# Fitting a helical minibinder to a DUF3253 protein

A single phenylalanine supplied the only aromatic ring in the target site, among leucines, small helix residues and several glutamates. The target was a DUF3253 domain-containing protein from an Anaerolineales bacterium, possibly one domain of the full protein, and its partner was a three-helix minibinder of 79 residues. All structures and outcomes here came from computation, not from measurements of binding.

Target sequence: MSSKKYTKKISDEEVRETILQMCSAAGTDSSVKPEDIAIEIYPEEWQSVLKRVRLFAKQLALTNEIEILRKGQPVDPNDFKGLIRLRVTEAFLNGDNERANLSIA

Starting binder: SEETRRALREIERFAEGLSIEEVEAMLIITKSQIDFYKRLPREERSPEHRATLNFLLAVYFVFLRVLRRKRRRREAAQQ

Predicted starting complex, target first:
Amino acid sequence: MSSKKYTKKISDEEVRETILQMCSAAGTDSSVKPEDIAIEIYPEEWQSVLKRVRLFAKQLALTNEIEILRKGQPVDPNDFKGLIRLRVTEAFLNGDNERANLSIA
Amino acid sequence: SEETRRALREIERFAEGLSIEEVEAMLIITKSQIDFYKRLPREERSPEHRATLNFLLAVYFVFLRVLRRKRRRREAAQQ
Repeated sequence: MSSKKYTKKISDEEVRETILQMCSAAGTDSSVKPEDIAIEIYPEEWQSVLKRVRLFAKQLALTNEIEILRKGQPVDPNDFKGLIRLRVTEAFLNGDNERANLSIA
Repeated sequence: SEETRRALREIERFAEGLSIEEVEAMLIITKSQIDFYKRLPREERSPEHRATLNFLLAVYFVFLRVLRRKRRRREAAQQ
């Protein structure tokens, strides 16, 4: 029994999964803006999740699931600034997707 | 592409109407399809194969997001 409006909880897994969803849909010949991912997650206050999107993009790049692009060129995931785009790697598309093997049961 | 995003939103709406168990089944099926496409020989890796694999992975993550939301809602309702 609750008439209160429930605030949407946005888990770390949901952020990571949305990055991978949107980058997978774009493929290796395109890229995705972090802002568009944030808008997909929380359109009403997307700026509030943008820092988390960039953080998880770094983690996914360090595990070679995506690459971080600046002006169309891959950059060091530990040392990037400014406007970036995100793209899945060929390794992610063709390899064993450890994150996609999550316990379903 | 806008067409792909619309398709994925429709899949998400469809999955929201499923039970947790049904979404779990969708994940198993989708994972099996992904694994099949990843095992195809290099000479069978066409632009259509890559587009299909891209889409299957996107669909898989849509189902996974929906499953996690449903599990969180069930857990919250039990508290």

In the starting model, binder helix 3 laid Phe61 against that phenylalanine, target Phe92, and directed a row of arginines toward target Glu13, Glu14 and Glu17. Helix 2 met the target's C-terminal region. Every mutation was made in the binder, and each variant was compared with the working design, the best one up to that point.

## Arg9Tyr

Arg9Tyr, in helix 1, was computed to be unfavorable. The arginine had only grazed target Glu40, yet with tyrosine the binder could not be placed reliably. Losing a positive charge near an acidic surface may have mattered, although so faint a contact explained little.

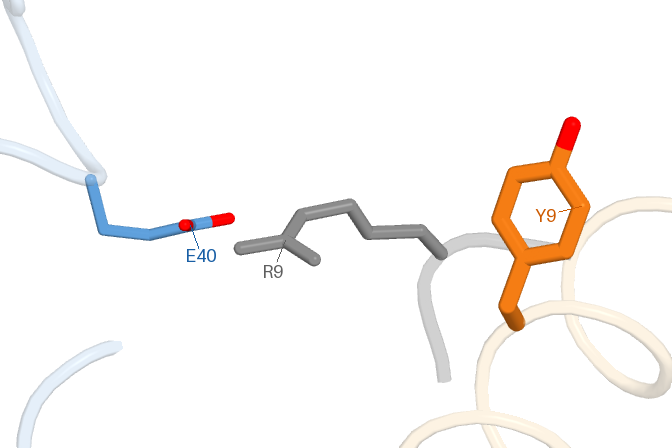
Arg9Tyr beside target Glu40, with the old side chain in gray, the new one in orange and the target in blue. In every panel, a dashed line is a polar contact in that particular model; only those that persist from model to model count as bonds in the text.

## Leu57His

Leu57His, in helix 3, had a large positive predicted effect and gave the new working design. Histidine rested against target Leu93, as leucine had, and binder Arg42 gained contact with target Glu90. These changes hardly accounted for so large a gain, though a ring able both to pack and to hydrogen-bond may suit this partly polar surface.

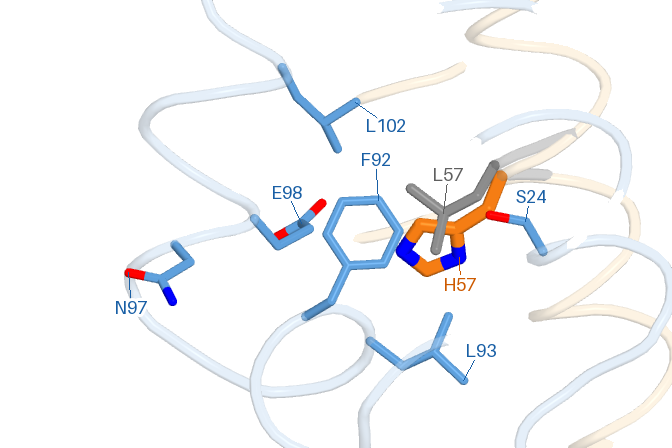
Leu57His among target Ser24, Phe92, Leu93 and Leu102.

## Asn54Gln

With Asn54Gln in helix 3, the modelled interaction got weaker. Asparagine had skimmed target Ser24 through Gly27 and Leu93, whereas the longer glutamine pressed against Gly27 and Leu93. Binder Arg42 and Arg65 lost their packing against target Glu90 and Glu14, respectively, suggesting that the added length disturbed the fit elsewhere.

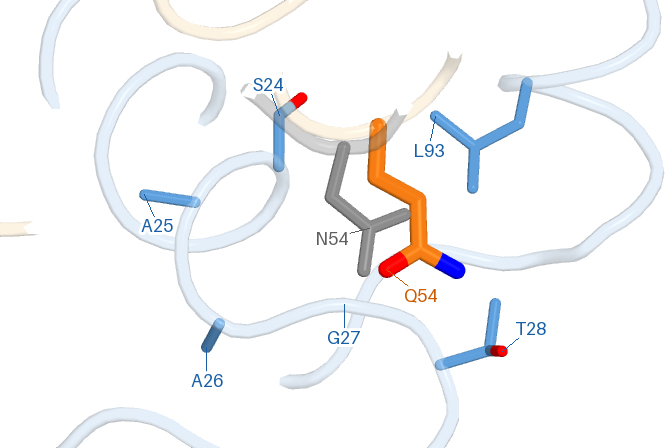
Asn54Gln with target Ser24 through Thr28 and Leu93.

## Arg45Tyr, Arg65Thr and Arg69Asn

Combining Arg45Tyr in the loop before helix 3 with Arg65Thr and Arg69Asn in that helix was computed to be strongly unfavorable. Binder Arg45 had hydrogen-bonded to target Asn94, Arg65 had done so to target Thr18 and Gln21, and Arg69 had formed a salt bridge with target Glu14. Without them, no dependable binding arrangement emerged. The loss of long, charged donors was a likely cause, but the mutations could not be judged separately.

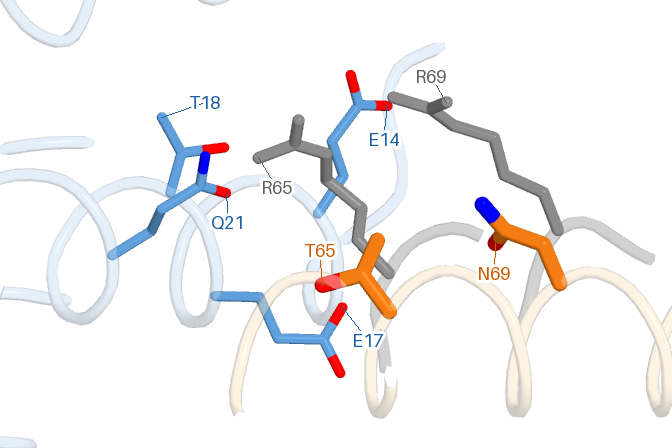
Arg65Thr and Arg69Asn opposite target Glu14, Glu17, Thr18 and Gln21.

## Val62Ala

The predicted effect of Val62Ala, in helix 3, was negative. Valine had leaned on target Gln21, which alanine scarcely reached. Nearby binder Arg65 traded packing against target Glu14 for packing against Thr18 and a salt bridge to Glu40, apparently without making up for the two missing methyl groups.

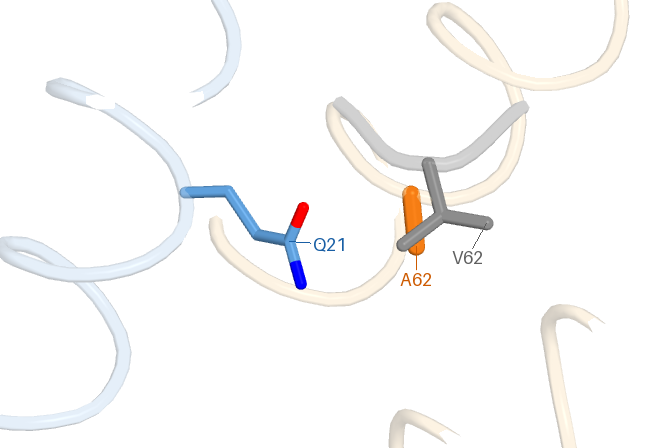
Val62Ala next to target Gln21.

## Lys38Ile, Arg50Tyr and Asn54Phe

When Lys38Ile in helix 2 accompanied Arg50Tyr and Asn54Phe in helix 3, the modelled interaction got much weaker. The lysine had donated a hydrogen bond to the backbone of target Leu93, and the arginine one to target Thr28. The variant had no well-defined position on the target. Lost polar contacts or crowding by phenylalanine, where asparagine had touched only lightly, could each have contributed.

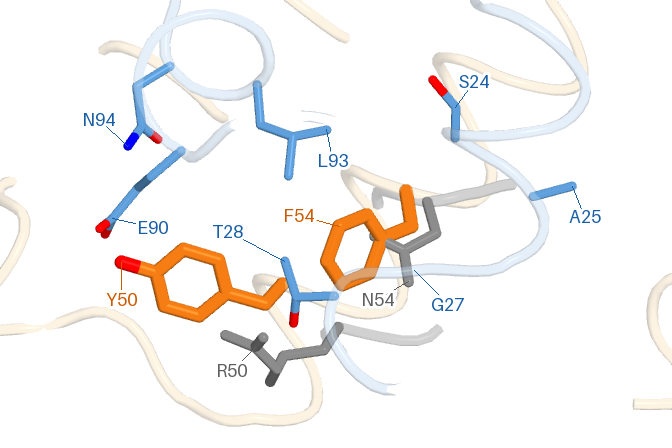
Asn54Phe and Arg50Tyr near target Gly27, Thr28, Glu90 and Leu93.

## Tyr60Phe

Tyr60Phe, in helix 3, was computed to be favorable and joined His57 in the working design. Tyrosine had contacted target Leu102, while phenylalanine reached both Leu102 and Ile104. Removing the hydroxyl, which is costly to bury without a partner, probably let the ring settle against these aliphatic side chains.

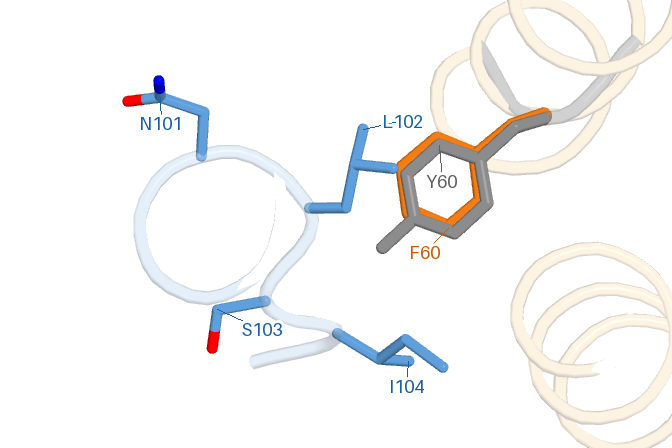
Tyr60Phe alongside target Asn101, Leu102, Ser103 and Ile104.

## Arg68Val

Arg68Val, farther along helix 3, had a large negative predicted effect. Arginine had lain against target Glu17 and formed a salt bridge with it, and with valine the geometry of the complex became uncertain. A short, branched hydrocarbon presumably offered this acidic patch neither reach nor a polar partner.

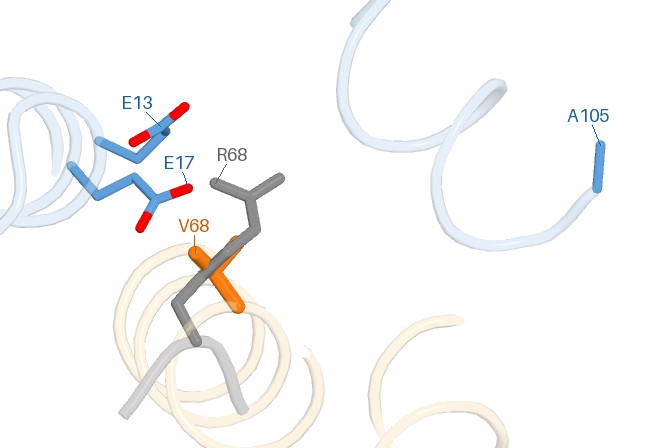
Arg68Val with target Glu13, Glu17 and Ala105.

## Lys38Asp, Phe60Gly and Arg68Glu

Together, Lys38Asp, Phe60Gly and Arg68Glu made the modelled interaction far weaker. Aspartate lost the lysine's hydrogen bonds to the backbone of target Leu93 and Gly95. Glycine gave up nearly all the packing against target Leu102 and Ile104, and glutamate put a negative charge beside target Glu17 in place of a salt bridge. Each change was plausibly harmful, but their shares were unknown.

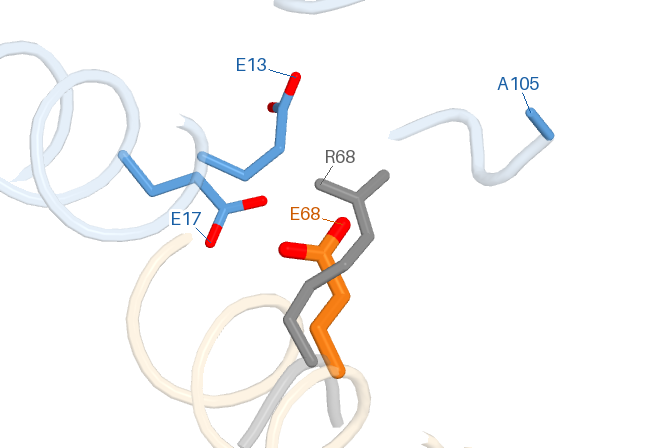
Arg68Glu near target Glu13, Glu17 and Ala105.

## Ile28Leu, Ala58Leu and Phe61Val

The variant carrying Ile28Leu in helix 2 with Ala58Leu and Phe61Val in helix 3 was computed to be highly unfavorable. The binder sat differently on the target. Its Phe61 had touched target Glu17, Leu20, Gln21, Phe92 and Leu102, of which valine kept only Phe92. Binder residue 58 moved from target Gln21 and Ala25 to Glu17 and Ile104, while binder residue 28 lost a marginal contact. Enlarging one central side chain while shrinking another probably spoiled the match of shapes.

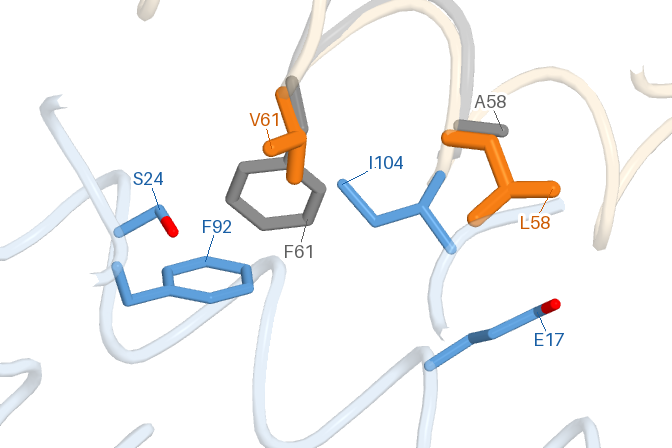
Phe61Val and Ala58Leu with target Glu17, Ser24, Phe92 and Ile104, the old binder superimposed on the new pose.

## Arg68Lys

The predicted effect of Arg68Lys was neutral, and arginine stayed. Lysine gave up the salt bridge to target Glu17 but hydrogen-bonded to the backbone of target Ala105, while binder Arg72 gained a salt bridge to target Glu13. The new polar contacts seemed to offset the loss.

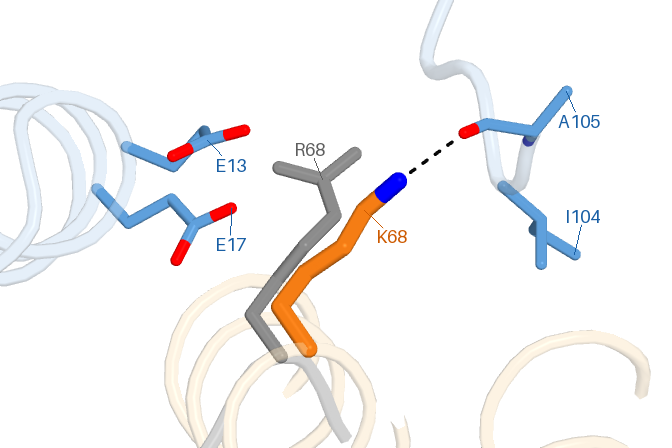
Arg68Lys among target Glu13, Glu17, Ile104 and Ala105.

## Arg42Gln

Arg42Gln, in the loop after helix 2, left the modelled interaction much weaker. Arginine had rested on target Asn94 and hydrogen-bonded to its backbone, whereas the shorter, neutral glutamine made no lasting contact. Gains along helix 3 did not compensate, suggesting that the loop arginine secured this edge of the interface.

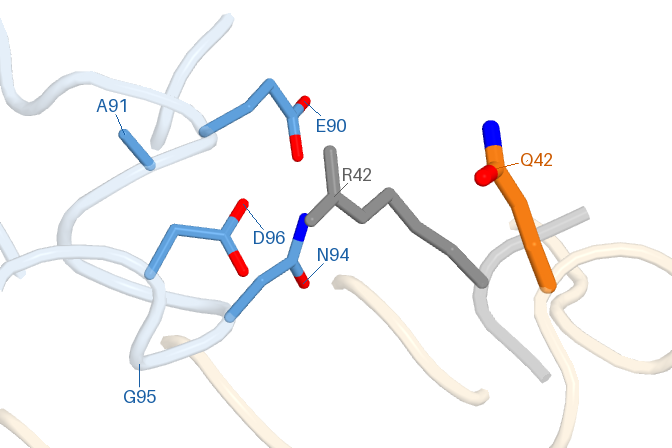
Arg42Gln near target Glu90, Asn94, Gly95 and Asp96.

## Lys38Gln

With Lys38Gln, the modelled interaction was essentially unchanged, and lysine was retained. Glutamine preserved the hydrogen bond to the backbone of target Leu93 and the packing against Asn94, though not the bond to Gly95. A neutral donor of sufficient length thus appeared adequate at this helix 2 position.

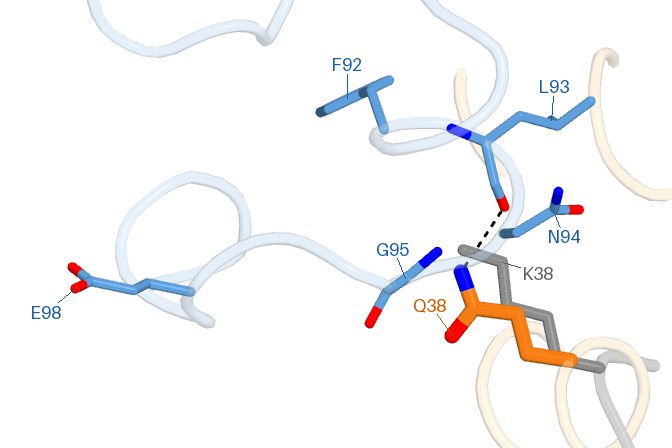
Lys38Gln beside target Leu93, Asn94 and Gly95.

## Glu12Arg

Glu12Arg, in helix 1, had a positive predicted effect and was carried forward. The binder's glutamate had sat close to target Glu40, and arginine turned that pairing of like charges into a salt bridge. Binder Arg65 also gained a salt bridge to target Glu14 as binder Arg72 lost one. Relief of repulsion was a likely source of the benefit.

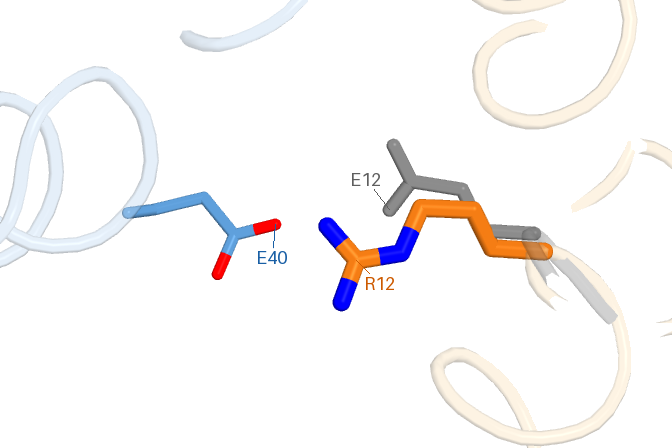
Glu12Arg opposite target Glu40.

## Ala58Val

Ala58Val was computed to be strongly unfavorable. Alanine's methyl group had met target Ala25 in the middle of the interface, and with valine no convincing complex was obtained. The two helices probably approached too closely here to admit a branched side chain.

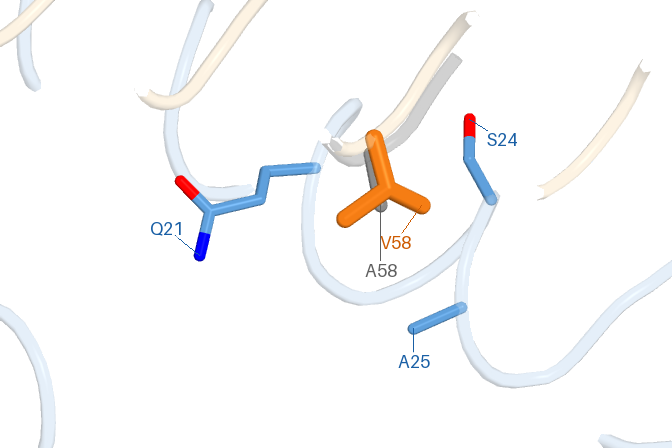
Ala58Val facing target Gln21, Ser24 and Ala25.

## Ile34Trp, Val59Ala and Arg68His

With Ile34Trp in helix 2 and Val59Ala and Arg68His in helix 3, the modelled interaction got stronger, and all three entered the working design. Isoleucine had touched only target Leu102. Tryptophan spread across target Asn94, Gly95, Asn101 and Leu102 and hydrogen-bonded to the backbone of Leu93, as an indole's broad face and NH group allow.

Binder residue 59 made no persistent target contact before or after. Histidine kept the arginine's packing against target Glu13, replaced its salt bridge to target Glu17 with a hydrogen bond, and removed a like-charge approach to target Arg16. The contacts pointed toward tryptophan as a contributor, but no variant isolated it.

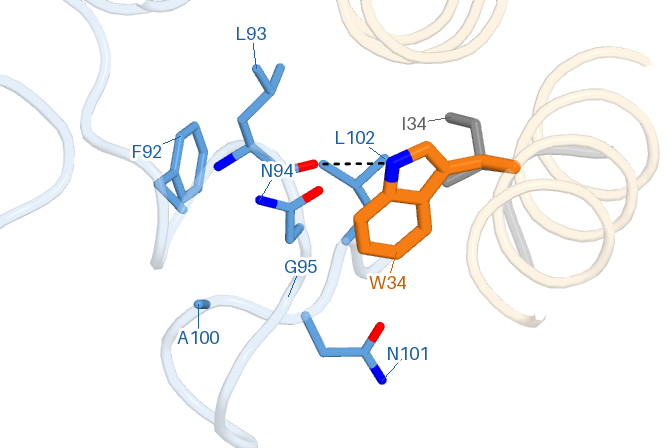
Ile34Trp among target Leu93, Asn94, Gly95, Asn101 and Leu102.

## Arg12Tyr

Arg12Tyr was computed to make little difference and was not adopted. Tyrosine lost the salt bridge to target Glu40, as did binder Arg65, but binder Arg9 formed one in their place. Avoiding a negative charge at binder position 12 may therefore have mattered more than which residue paired with the glutamate.

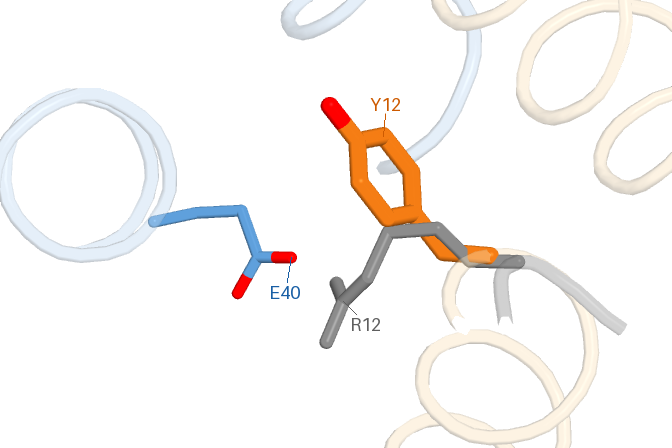
Arg12Tyr beside target Glu40.

## Ala58Ser

The predicted effect of Ala58Ser was sharply negative. Alanine had nestled against target Ser24 and Ala25, and the serine variant could not be positioned with confidence. Even one added hydroxyl seemed too much, whether through crowding, the cost of burial or serine's lower preference for helices.

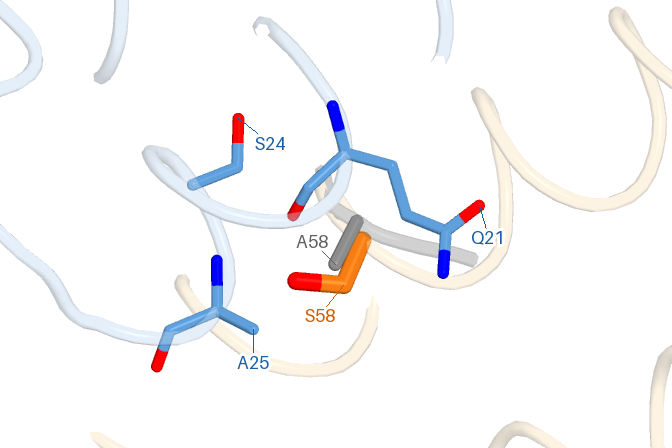
Ala58Ser with target Gln21, Ser24 and Ala25, the variant superimposed on the earlier design's pose.

## Asn54Ala, His68Glu and Arg72Ala

Asn54Ala, His68Glu and Arg72Ala, all in helix 3, were jointly computed to be unfavorable. Binder Ala54 preserved contact with target Leu93. Glutamate, however, replaced a hydrogen bond to target Glu17 with a like charge, and binder Ala72 lost a hydrogen bond to target Ser11 and a salt bridge to Glu13. A poorer charge match was the likeliest explanation, though no single mutation could be blamed.

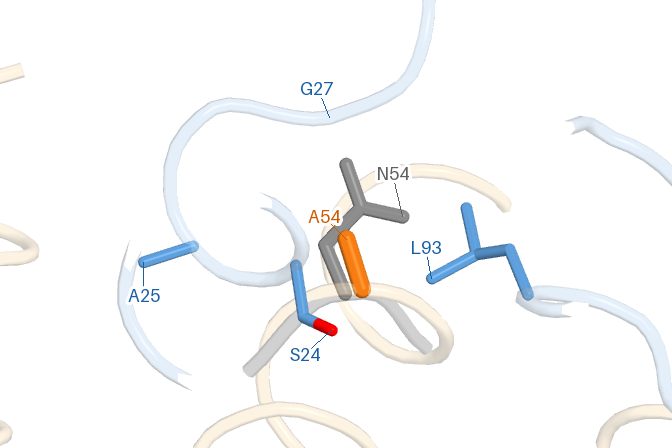
Asn54Ala near target Ser24, Ala25, Gly27 and Leu93.

## The resulting design

The best design overall carried Glu12Arg, Ile34Trp, Leu57His, Val59Ala, Tyr60Phe and Arg68His. Its modelled interaction was much stronger than that of the starting binder, and its interface was predicted with confidence.

Final binder: SEETRRALREIRRFAEGLSIEEVEAMLIITKSQWDFYKRLPREERSPEHRATLNFLHAAFFVFLRVLHRKRRRREAAQQ

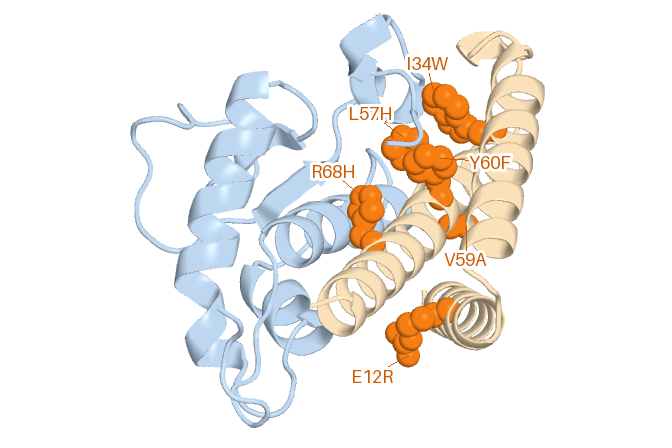
The whole final complex, with the target in pale blue, the binder in pale orange and the side chains that differ from the start as orange spheres.

## What the target asked of a binder

At the center, the predictions favored a closely fitted helix 3. Binder Phe61 lay among target Leu20, Phe92 and Leu102, and binder His57 combined packing with hydrogen bonds to target Ser24 and the backbone of Phe92. Phenylalanine was preferred to tyrosine at binder position 60, against target Leu102 and Ile104, and valine to alanine at position 62, against target Gln21. Binder position 58 accepted only alanine among the residues tried.

Around this core, the predictions favored hydrogen-bond donors and positive charge. Binder Arg42 held target Asn94, lysine or glutamine served at position 38, and tryptophan at position 34 belonged to a favorable combination. Facing the target's glutamates, the best design kept Arg12, Arg65 and Arg72, while position 68 accommodated arginine, lysine or, alongside other mutations, histidine.

The changes to avoid, by the same predictions, were extra bulk at binder positions 54 and 58, removal of Arg9 or Arg42, valine at position 68 and acidic side chains opposite target Glu17 or Glu40. Shrinking the binder's aromatic residues at positions 60 and 61 also appeared costly, although that evidence came only from combined mutations.